Side-chain replacements in a nanobody designed against a bacterial GTP-binding protein

The target is a bacterial GTP-binding protein, and the sequence used here may represent just one domain of it. Its site is mostly helical, with charged and polar side chains interspersed with leucines and bordered by a loop.

Target sequence: MFGESHDLLHEFPEHKERIHQLKMENHHFARLFTQYDELEHEIHRIQQGIETPSDETVENLKKQRLYLKDQLLAMINQH

Starting nanobody (VHH): DVQLQASGGGSVQAGGSLRLSCVASQNVFDGGIAGWYRQVPGSQRERVALIIGDVSLYAGSVEGRFTISRDNAKNSIYLQMNNLKPEDSAVYYCRASADEAYWGQGTQVTVSS

Structure prediction before any mutation:
Amino acid sequence: MFGESHDLLHEFPEHKERIHQLKMENHHFARLFTQYDELEHEIHRIQQGIETPSDETVENLKKQRLYLKDQLLAMINQH
Amino acid sequence: DVQLQASGGGSVQAGGSLRLSCVASQNVFDGGIAGWYRQVPGSQRERVALIIGDVSLYAGSVEGRFTISRDNAKNSIYLQMNNLKPEDSAVYYCRASADEAYWGQGTQVTVSS
């Protein structure tokens, strides 16, 4: 499902309302949220063996996932 | 509103090459997730190539033959298709993930034996 991430909402249920508000009001947040969700979907496909990229490629995808997550959390925690 | 315009399709013989282009009306490819998909009538649209940041991923059937690239100055992505096979014949769609998903109208690729 593109456009949402169950992993981020499940990891931080205490931020659910803030995430929903930011997705509706902040185009930059919505873009990052969508990118995070799609990246999670892609990593899941790799874990299932549907795609078999190099170890270096998988490492770079995981680093990018962490980067996106950190940016999303910074915006969530911003006052 | 974001519009994506796909072009570069055509007819080629097996073993030939084509380069697809997708131009966006706004800057939706810079730093984002974009890709190329293809569909034959009666089948589900399948992902062919994906670019996430600086990382590119390909369907196994096109690995080593197709290359996705991004040119942020031109608000464009490309798909270089080499060593084309009849099974590559399809309508090719570009896609950008920004605040929501945007799709191009498609461009037909036909590979004859």
């Amino acid at each position: 499902m593109f456009g949402e991430s169950h992993d981020l909402l499940h990891e931080f249920p205490e931020h659910k309302e803030r995430i929903h508000q930011l997705k509706m009001e902040n185009h930059h947040f919505a873009r990052l949220f969508t990118q995070y969700d799609e990246l999670e979907h892609e990593i899941h496909r790799i874990q299932q063996g549907i795609e078999t990229p190099s170890d270096e490629t998988v490492e770079n995808l995981k680093k990018q996932r962490l980067y996106l997550k950190d940016q999303l959390l910074a915006m969530i925690n911003q006052h | 509103d974001v519009q994506l315009q796909a072009s570069g399709g055509g007819s080629v013989q097996a073993g030939g090459s084509l380069r697809l282009s997708c131009v966006a009306s706004q800057n939706v490819f810079d730093g984002g997730i974009a890709g190329w998909y293809r569909q034959v009538p009666g089948s589900q649209r399948e992902r062919v190539a994906l670019i996430i940041g600086d990382v590119s991923l390909y369907a196994g059937s096109v690995e080593g033959r197709f290359t996705i690239s991004r040119d942020n100055a031109k608000n464009s992505i490309y798909l270089q298709m080499n060593n084309l096979k009849p099974e590559d014949s399809a309508v090719y769609y570009c896609r950008a993930s920004a605040d929501e998903a945007y799709w191009g109208q498609g461009t037909q690729v036909t590979v004859s034996s």

All structures and binding outcomes described here come from computation, and none has been measured. Residues are numbered sequentially along each chain, not by an antibody scheme.

In the starting model, the binder's CDR1 meets target R31 and Q35, while its CDR2 packs against target L39, E42, P53 and L61. CDR3 makes polar contacts with target H27 and E38, and framework R47 forms salt bridges with target E42 and E51. Each trial is made from, and compared with, the best design so far, called the reference. Replacements always refer to the binder.

Trial 1. V28→I in CDR1 leaves computed binding about level. V28 hydrogen-bonds to target R31 through its backbone, whereas I28 only grazes that arginine. The bond may therefore contribute little, and the starting design remains the reference.

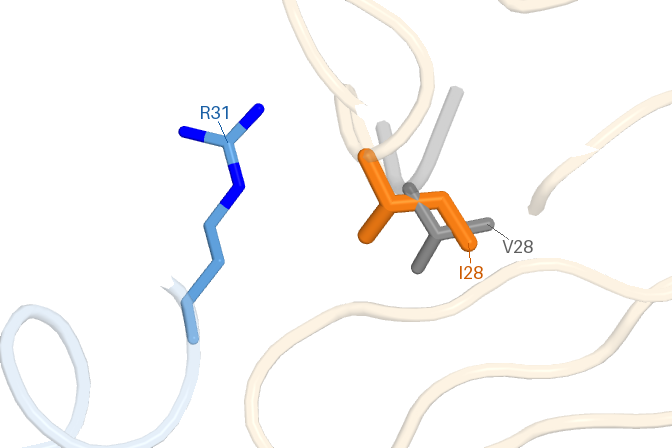
V28→I beside target R31, with the old side chain in gray, the new one in orange and target residues in blue. The close-ups each come from a single predicted structure, whose polar contacts are dashed; the text follows the consensus of the predictions, so the two can differ.

Trial 2. With G32→D in CDR1, the modelled interaction is essentially unchanged. The glycine lies at the fringe of target R31 and Q35. An aspartate could in principle pair with the arginine, but the variant cannot be placed reliably enough to tell. G32 stays.

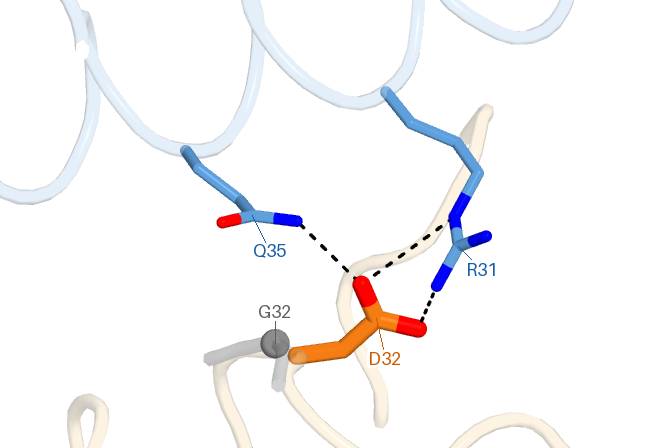
G32→D with target R31 and Q35.

Trial 3. S97→R in CDR3 brings no clear predicted gain or loss. The serine hydrogen-bonds to target E38, and although arginine offers a complementary charge, its position is too uncertain to establish a salt bridge. The replacement is not kept.

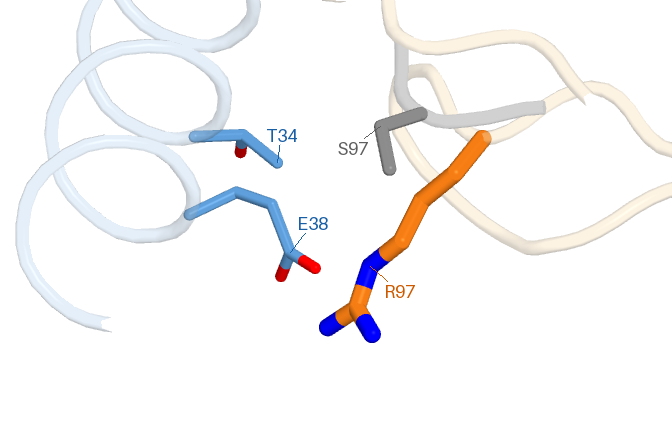
S97→R with target T34 and E38.

Trial 4. R95→F in CDR3 makes computed binding go down. R95 forms a salt bridge with target E38, which an uncharged aromatic ring cannot reproduce. The variant has no dependable pose, but loss of this charge pair is the likely cause. R95 is retained.

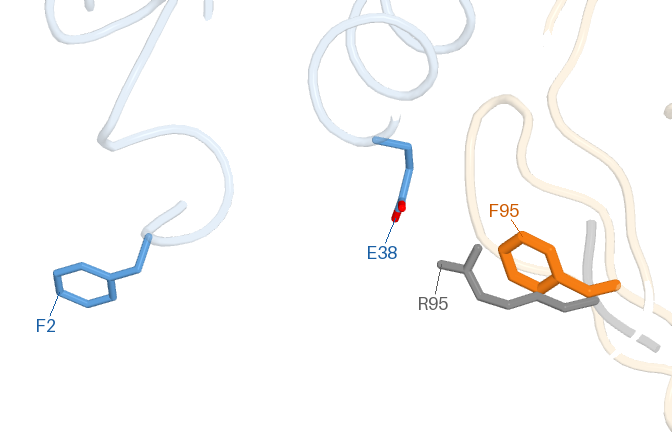
R95→F with target F2 and E38.

Trial 5. Combining G31→Y and G32→Q in CDR1 with R95→V gives a predicted loss. The glycines make only marginal contact, both with target Q35 and G32 also with target R31, and the new arrangement is unresolved. Removing the salt bridge to target E38 could be explanation enough, given trial 4, though the larger CDR1 side chains may contribute. None is kept.

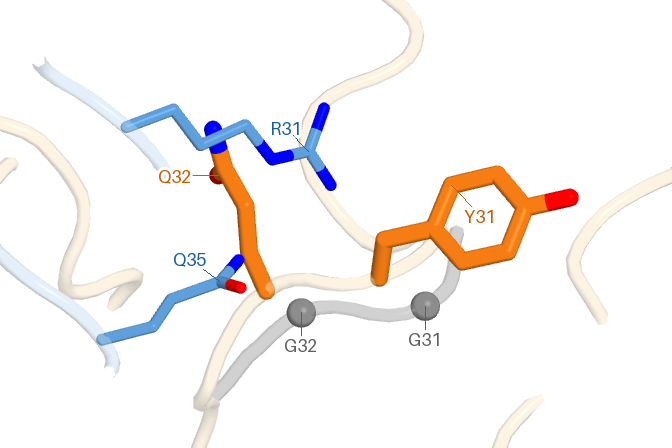
G31→Y and G32→Q near target R31 and Q35, with the variant laid onto the reference pose.

Trial 6. A variant carrying D30→G, R95→E and A98→V is less likely to bind, by the model. In the reference, the D30 backbone bonds to target R31, and A98 brushes target A30, R31 and T34. No reliable pose emerges. Glutamate at 95 would face target E38 with a like charge, a plausible penalty that cannot be separated from the other replacements. The reference stands.

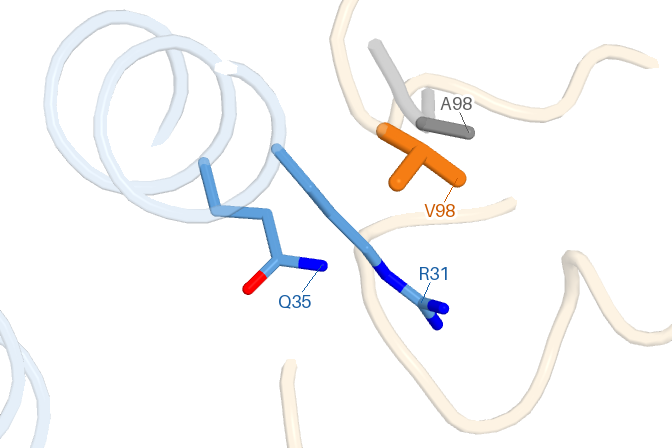
A98→V near target R31 and Q35, with the variant laid onto the reference pose.

Trial 7. After I33→S, S97→Y and D99→M, computed binding stays about the same. Packing at position 33 moves from target Q35 to E38, and Y97 rests on target T34 and E38 in place of the serine's hydrogen bond. M99 gives up the bond to target H27 and only skims A30 and T34. Binder I52 also shifts, leaving target L61 and gaining Q35 and E38. These exchanges may roughly cancel, and the set is not adopted.

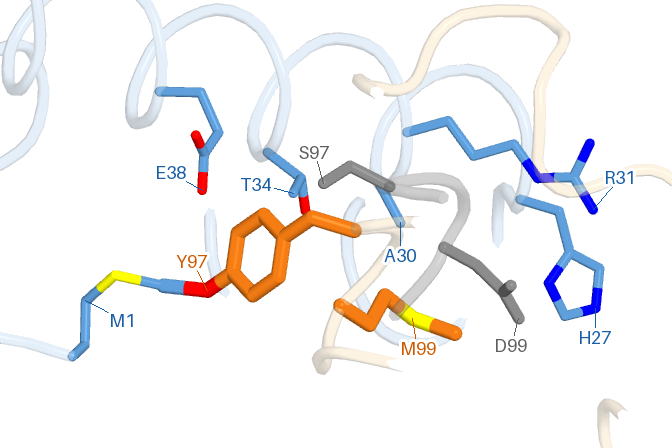
S97→Y and D99→M with target M1, H27, A30, R31, T34 and E38.

Trial 8. G31→R has no clear effect on the modelled interaction. Like the glycine, the arginine makes only glancing contact with target Q35, so its long side chain apparently finds no partner. Elsewhere, binder D99 gains packing against target H27 and binder D30 loses its backbone bond to target R31. The glycine is retained.

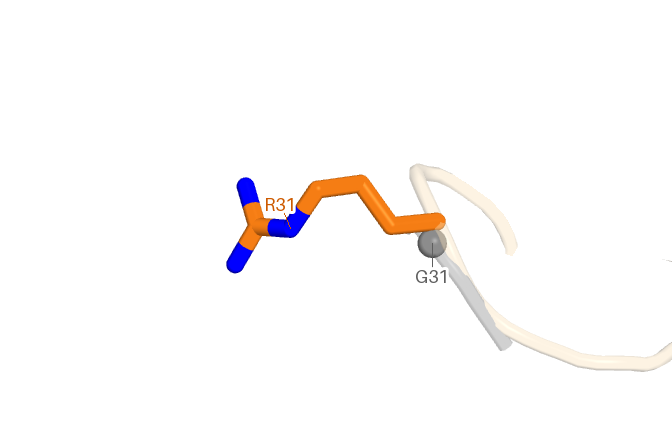
G31→R, with no target residue close enough to be drawn.

Trial 9. D30→N, L57→Y and D99→E together leave predicted binding much as it was. The original residues supply a backbone bond to target R31, packing on target E42, P53 and L61, and a hydrogen bond to target H27, respectively. The variant's placement is uncertain, so contacts do not explain the result. The reference is unchanged.

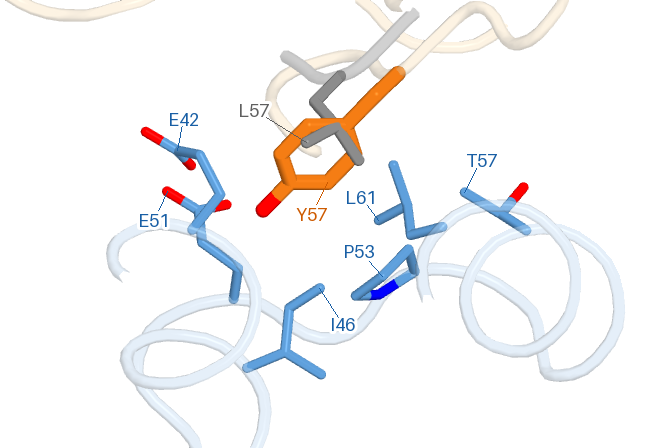
L57→Y with target E42, I46, E51, P53, T57 and L61.

Trial 10. The modelled interaction gets weaker with I52→Q in CDR2. Isoleucine packs against target L39, E42 and L61, covering a partly hydrophobic patch. A polar amide probably suits those leucines less well, although there is no trustworthy pose to confirm this. I52 stays.

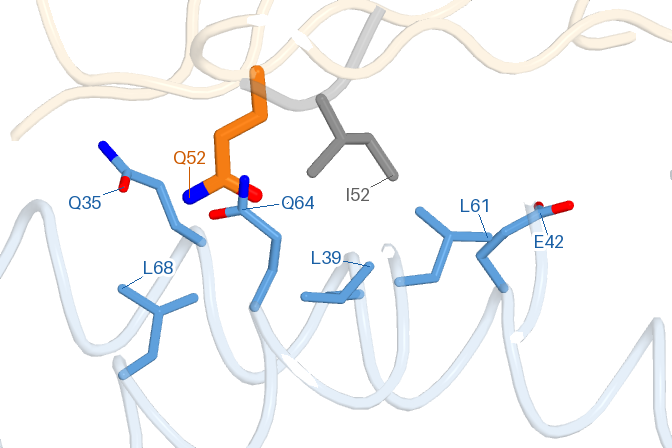
I52→Q with target Q35, L39, E42, L61, Q64 and L68.

Trial 11. V55→I in CDR2, with S97→A and A98→Y in CDR3, yields a predicted gain. I55 preserves the packing on target L61. A97 trades the serine's hydrogen bond for packing on target E38 and a backbone bond to Q35. Where A98 made little contact, Y98 lies against target R31 and also bonds to Q35 through its backbone. Binder D30 loses its bond to target R31. A closer fit of CDR3 against the helix may account for the gain, but no single replacement can be credited. This variant becomes the reference.

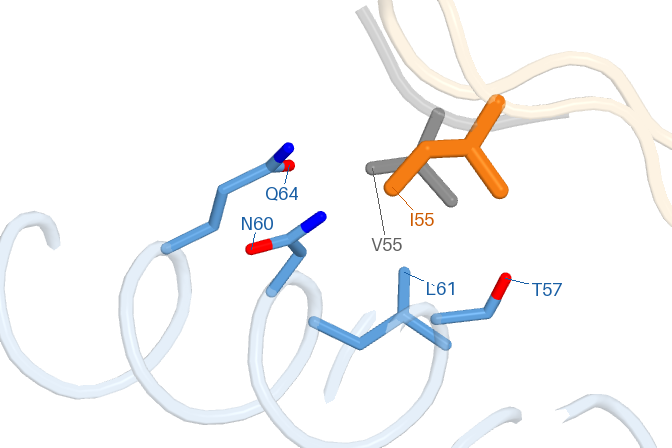
V55→I with target T57, N60, L61 and Q64.

Trial 12. Computed binding goes down sharply with I52→K, I55→Q and A97→L. In the new reference, I52 lightly touches target L39, E42, L61 and Q64, I55 packs on L61, and A97 sits against Q35 and E38. The variant cannot be positioned with confidence. Charged and polar groups beside the target leucines are a likely cost, consistent with trial 10, and leucine at 97 may alter the fit of CDR3. All are discarded.

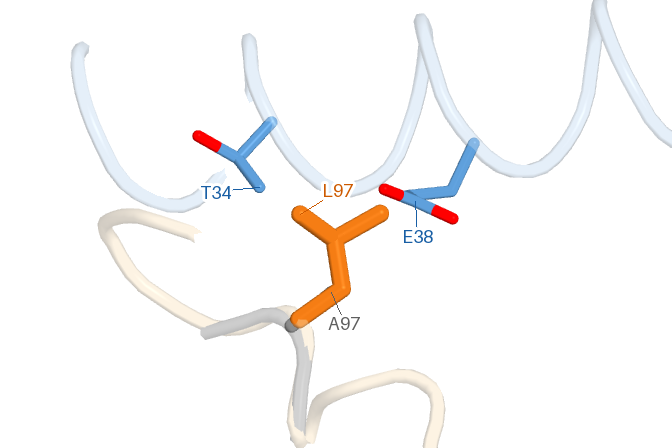
A97→L near target T34 and E38, with the variant laid onto the reference pose.

Trial 13. G53→L in CDR2 leaves the design about equally likely to bind, by the model. The glycine has no persistent target contact, whereas leucine packs against target Q64. Hydrophobic contact with this polar side chain seems to add little, and G53 is retained.

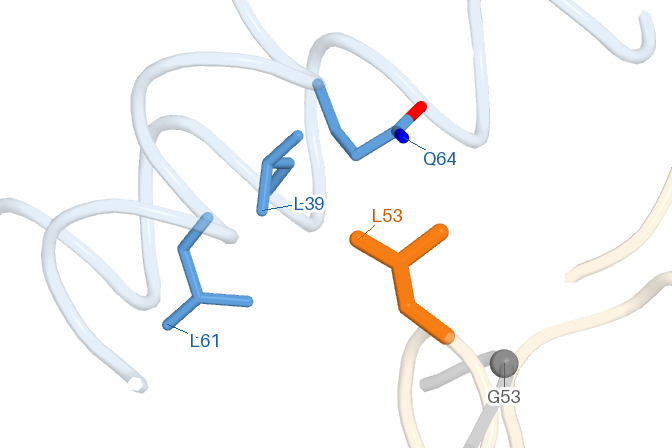
G53→L with target L39, L61 and Q64.

Trial 14. I33→H, A97→N and D99→Y produce a predicted loss. H33 keeps the packing on target Q35 and E38 and adds a hydrogen bond to E38. N97 also bonds to and packs on E38, but lacks the backbone bond to Q35. Y99 exchanges a backbone bond to target T34 for packing on H27 and R31. The lost backbone bonds may outweigh the new contacts, though the individual effects are unknown. The reference is kept.

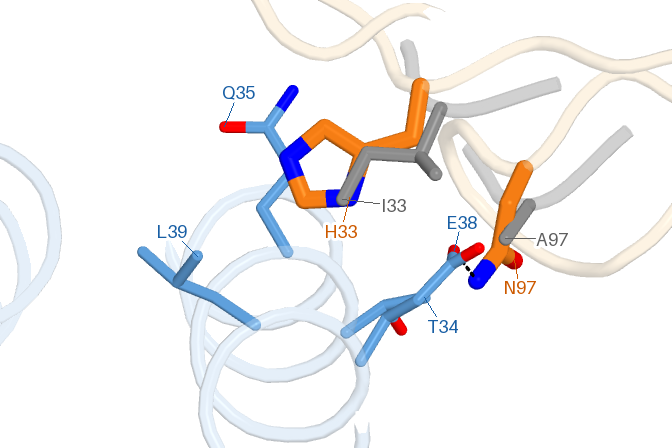
I33→H and A97→N with target T34, Q35, E38 and L39.

Trial 15. I33→T alone makes the modelled interaction much stronger. Isoleucine only packs on target Q35 and E38, while threonine keeps the E38 packing and hydrogen-bonds to Q35 through both side chain and backbone. Binder G31 and G53 gain backbone bonds to target R31 and Q64, respectively, and I52 gains packing on E38, although L57 leaves target P53. Threonine's compact, branched shape and hydroxyl probably help seat the neighbouring loops. Serine also has a hydroxyl, but showed no such bonds in the different context of trial 7. The T33 variant is the new reference.

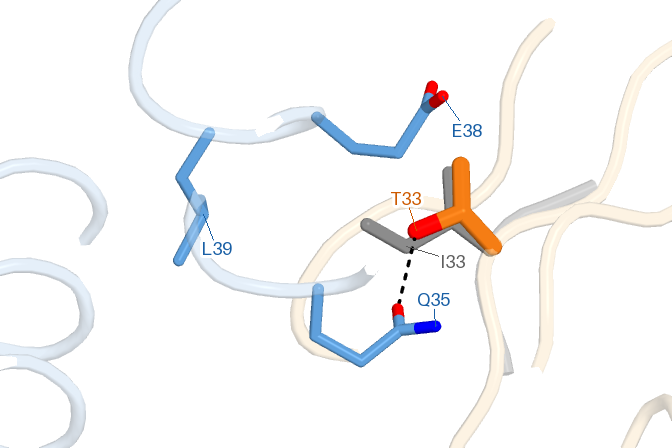
I33→T with target Q35, E38 and L39.

Trial 16. With G31→K, L50→V and D99→R, there is a large predicted loss. In the reference, the G31 backbone bonds to target R31, L50 packs on E42, and D99 packs on A30 and bonds to T34 through its backbone. The variant has no reliable pose. Added positive charge near target R31 or shorter reach at position 50 could be responsible, although arginine at binder position 31 was tolerated in trial 8. None is carried forward.

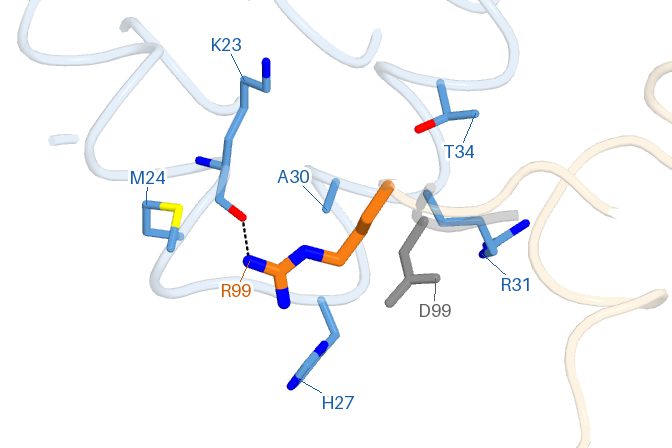
D99→R with target K23, M24, H27, A30, R31 and T34.

The best design overall comes from trial 15 and carries I33→T, V55→I, S97→A and A98→Y. Its computed binding is far stronger than that of the start, and its interface is modelled with moderate confidence.

Final sequence: DVQLQASGGGSVQAGGSLRLSCVASQNVFDGGTAGWYRQVPGSQRERVALIIGDISLYAGSVEGRFTISRDNAKNSIYLQMNNLKPEDSAVYYCRAAYDEAYWGQGTQVTVSS

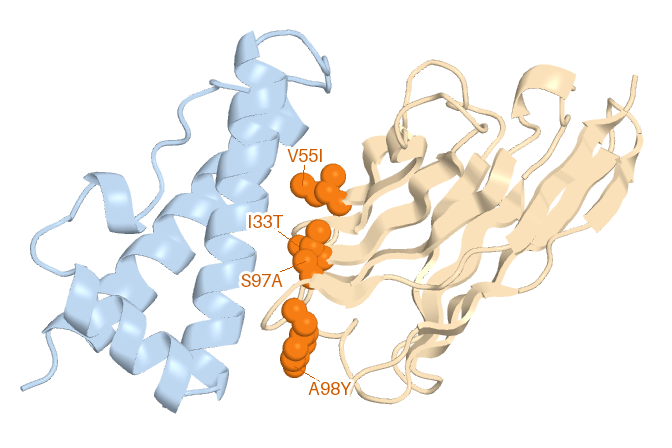
The final complex, with the target in pale blue, the binder in pale orange and side chains that differ from the start as orange spheres.

Against this target, the predictions favor a positive side chain at binder position 95, paired with target E38, and threonine at 33, bonded to target Q35. They favor A97 and Y98, introduced together with I55, in a CDR3 whose backbone bonds to target Q35 and, through D99, to T34. In CDR2 they favor aliphatic residues, with I52 against target L39, I55 against T57, N60 and L61, and L50 and L57 against E42. Framework R47 keeps its salt bridges to target E42 and E51 despite nearby R45, but is never varied.

The changes to avoid, by the model, are removing the positive charge at 95 and placing polar or charged residues at 52. Adding positive charge at 31 and 99 while shortening 50 is disfavored as a combination. Extra bulk alone at 28, 31 or 53 brings no predicted benefit.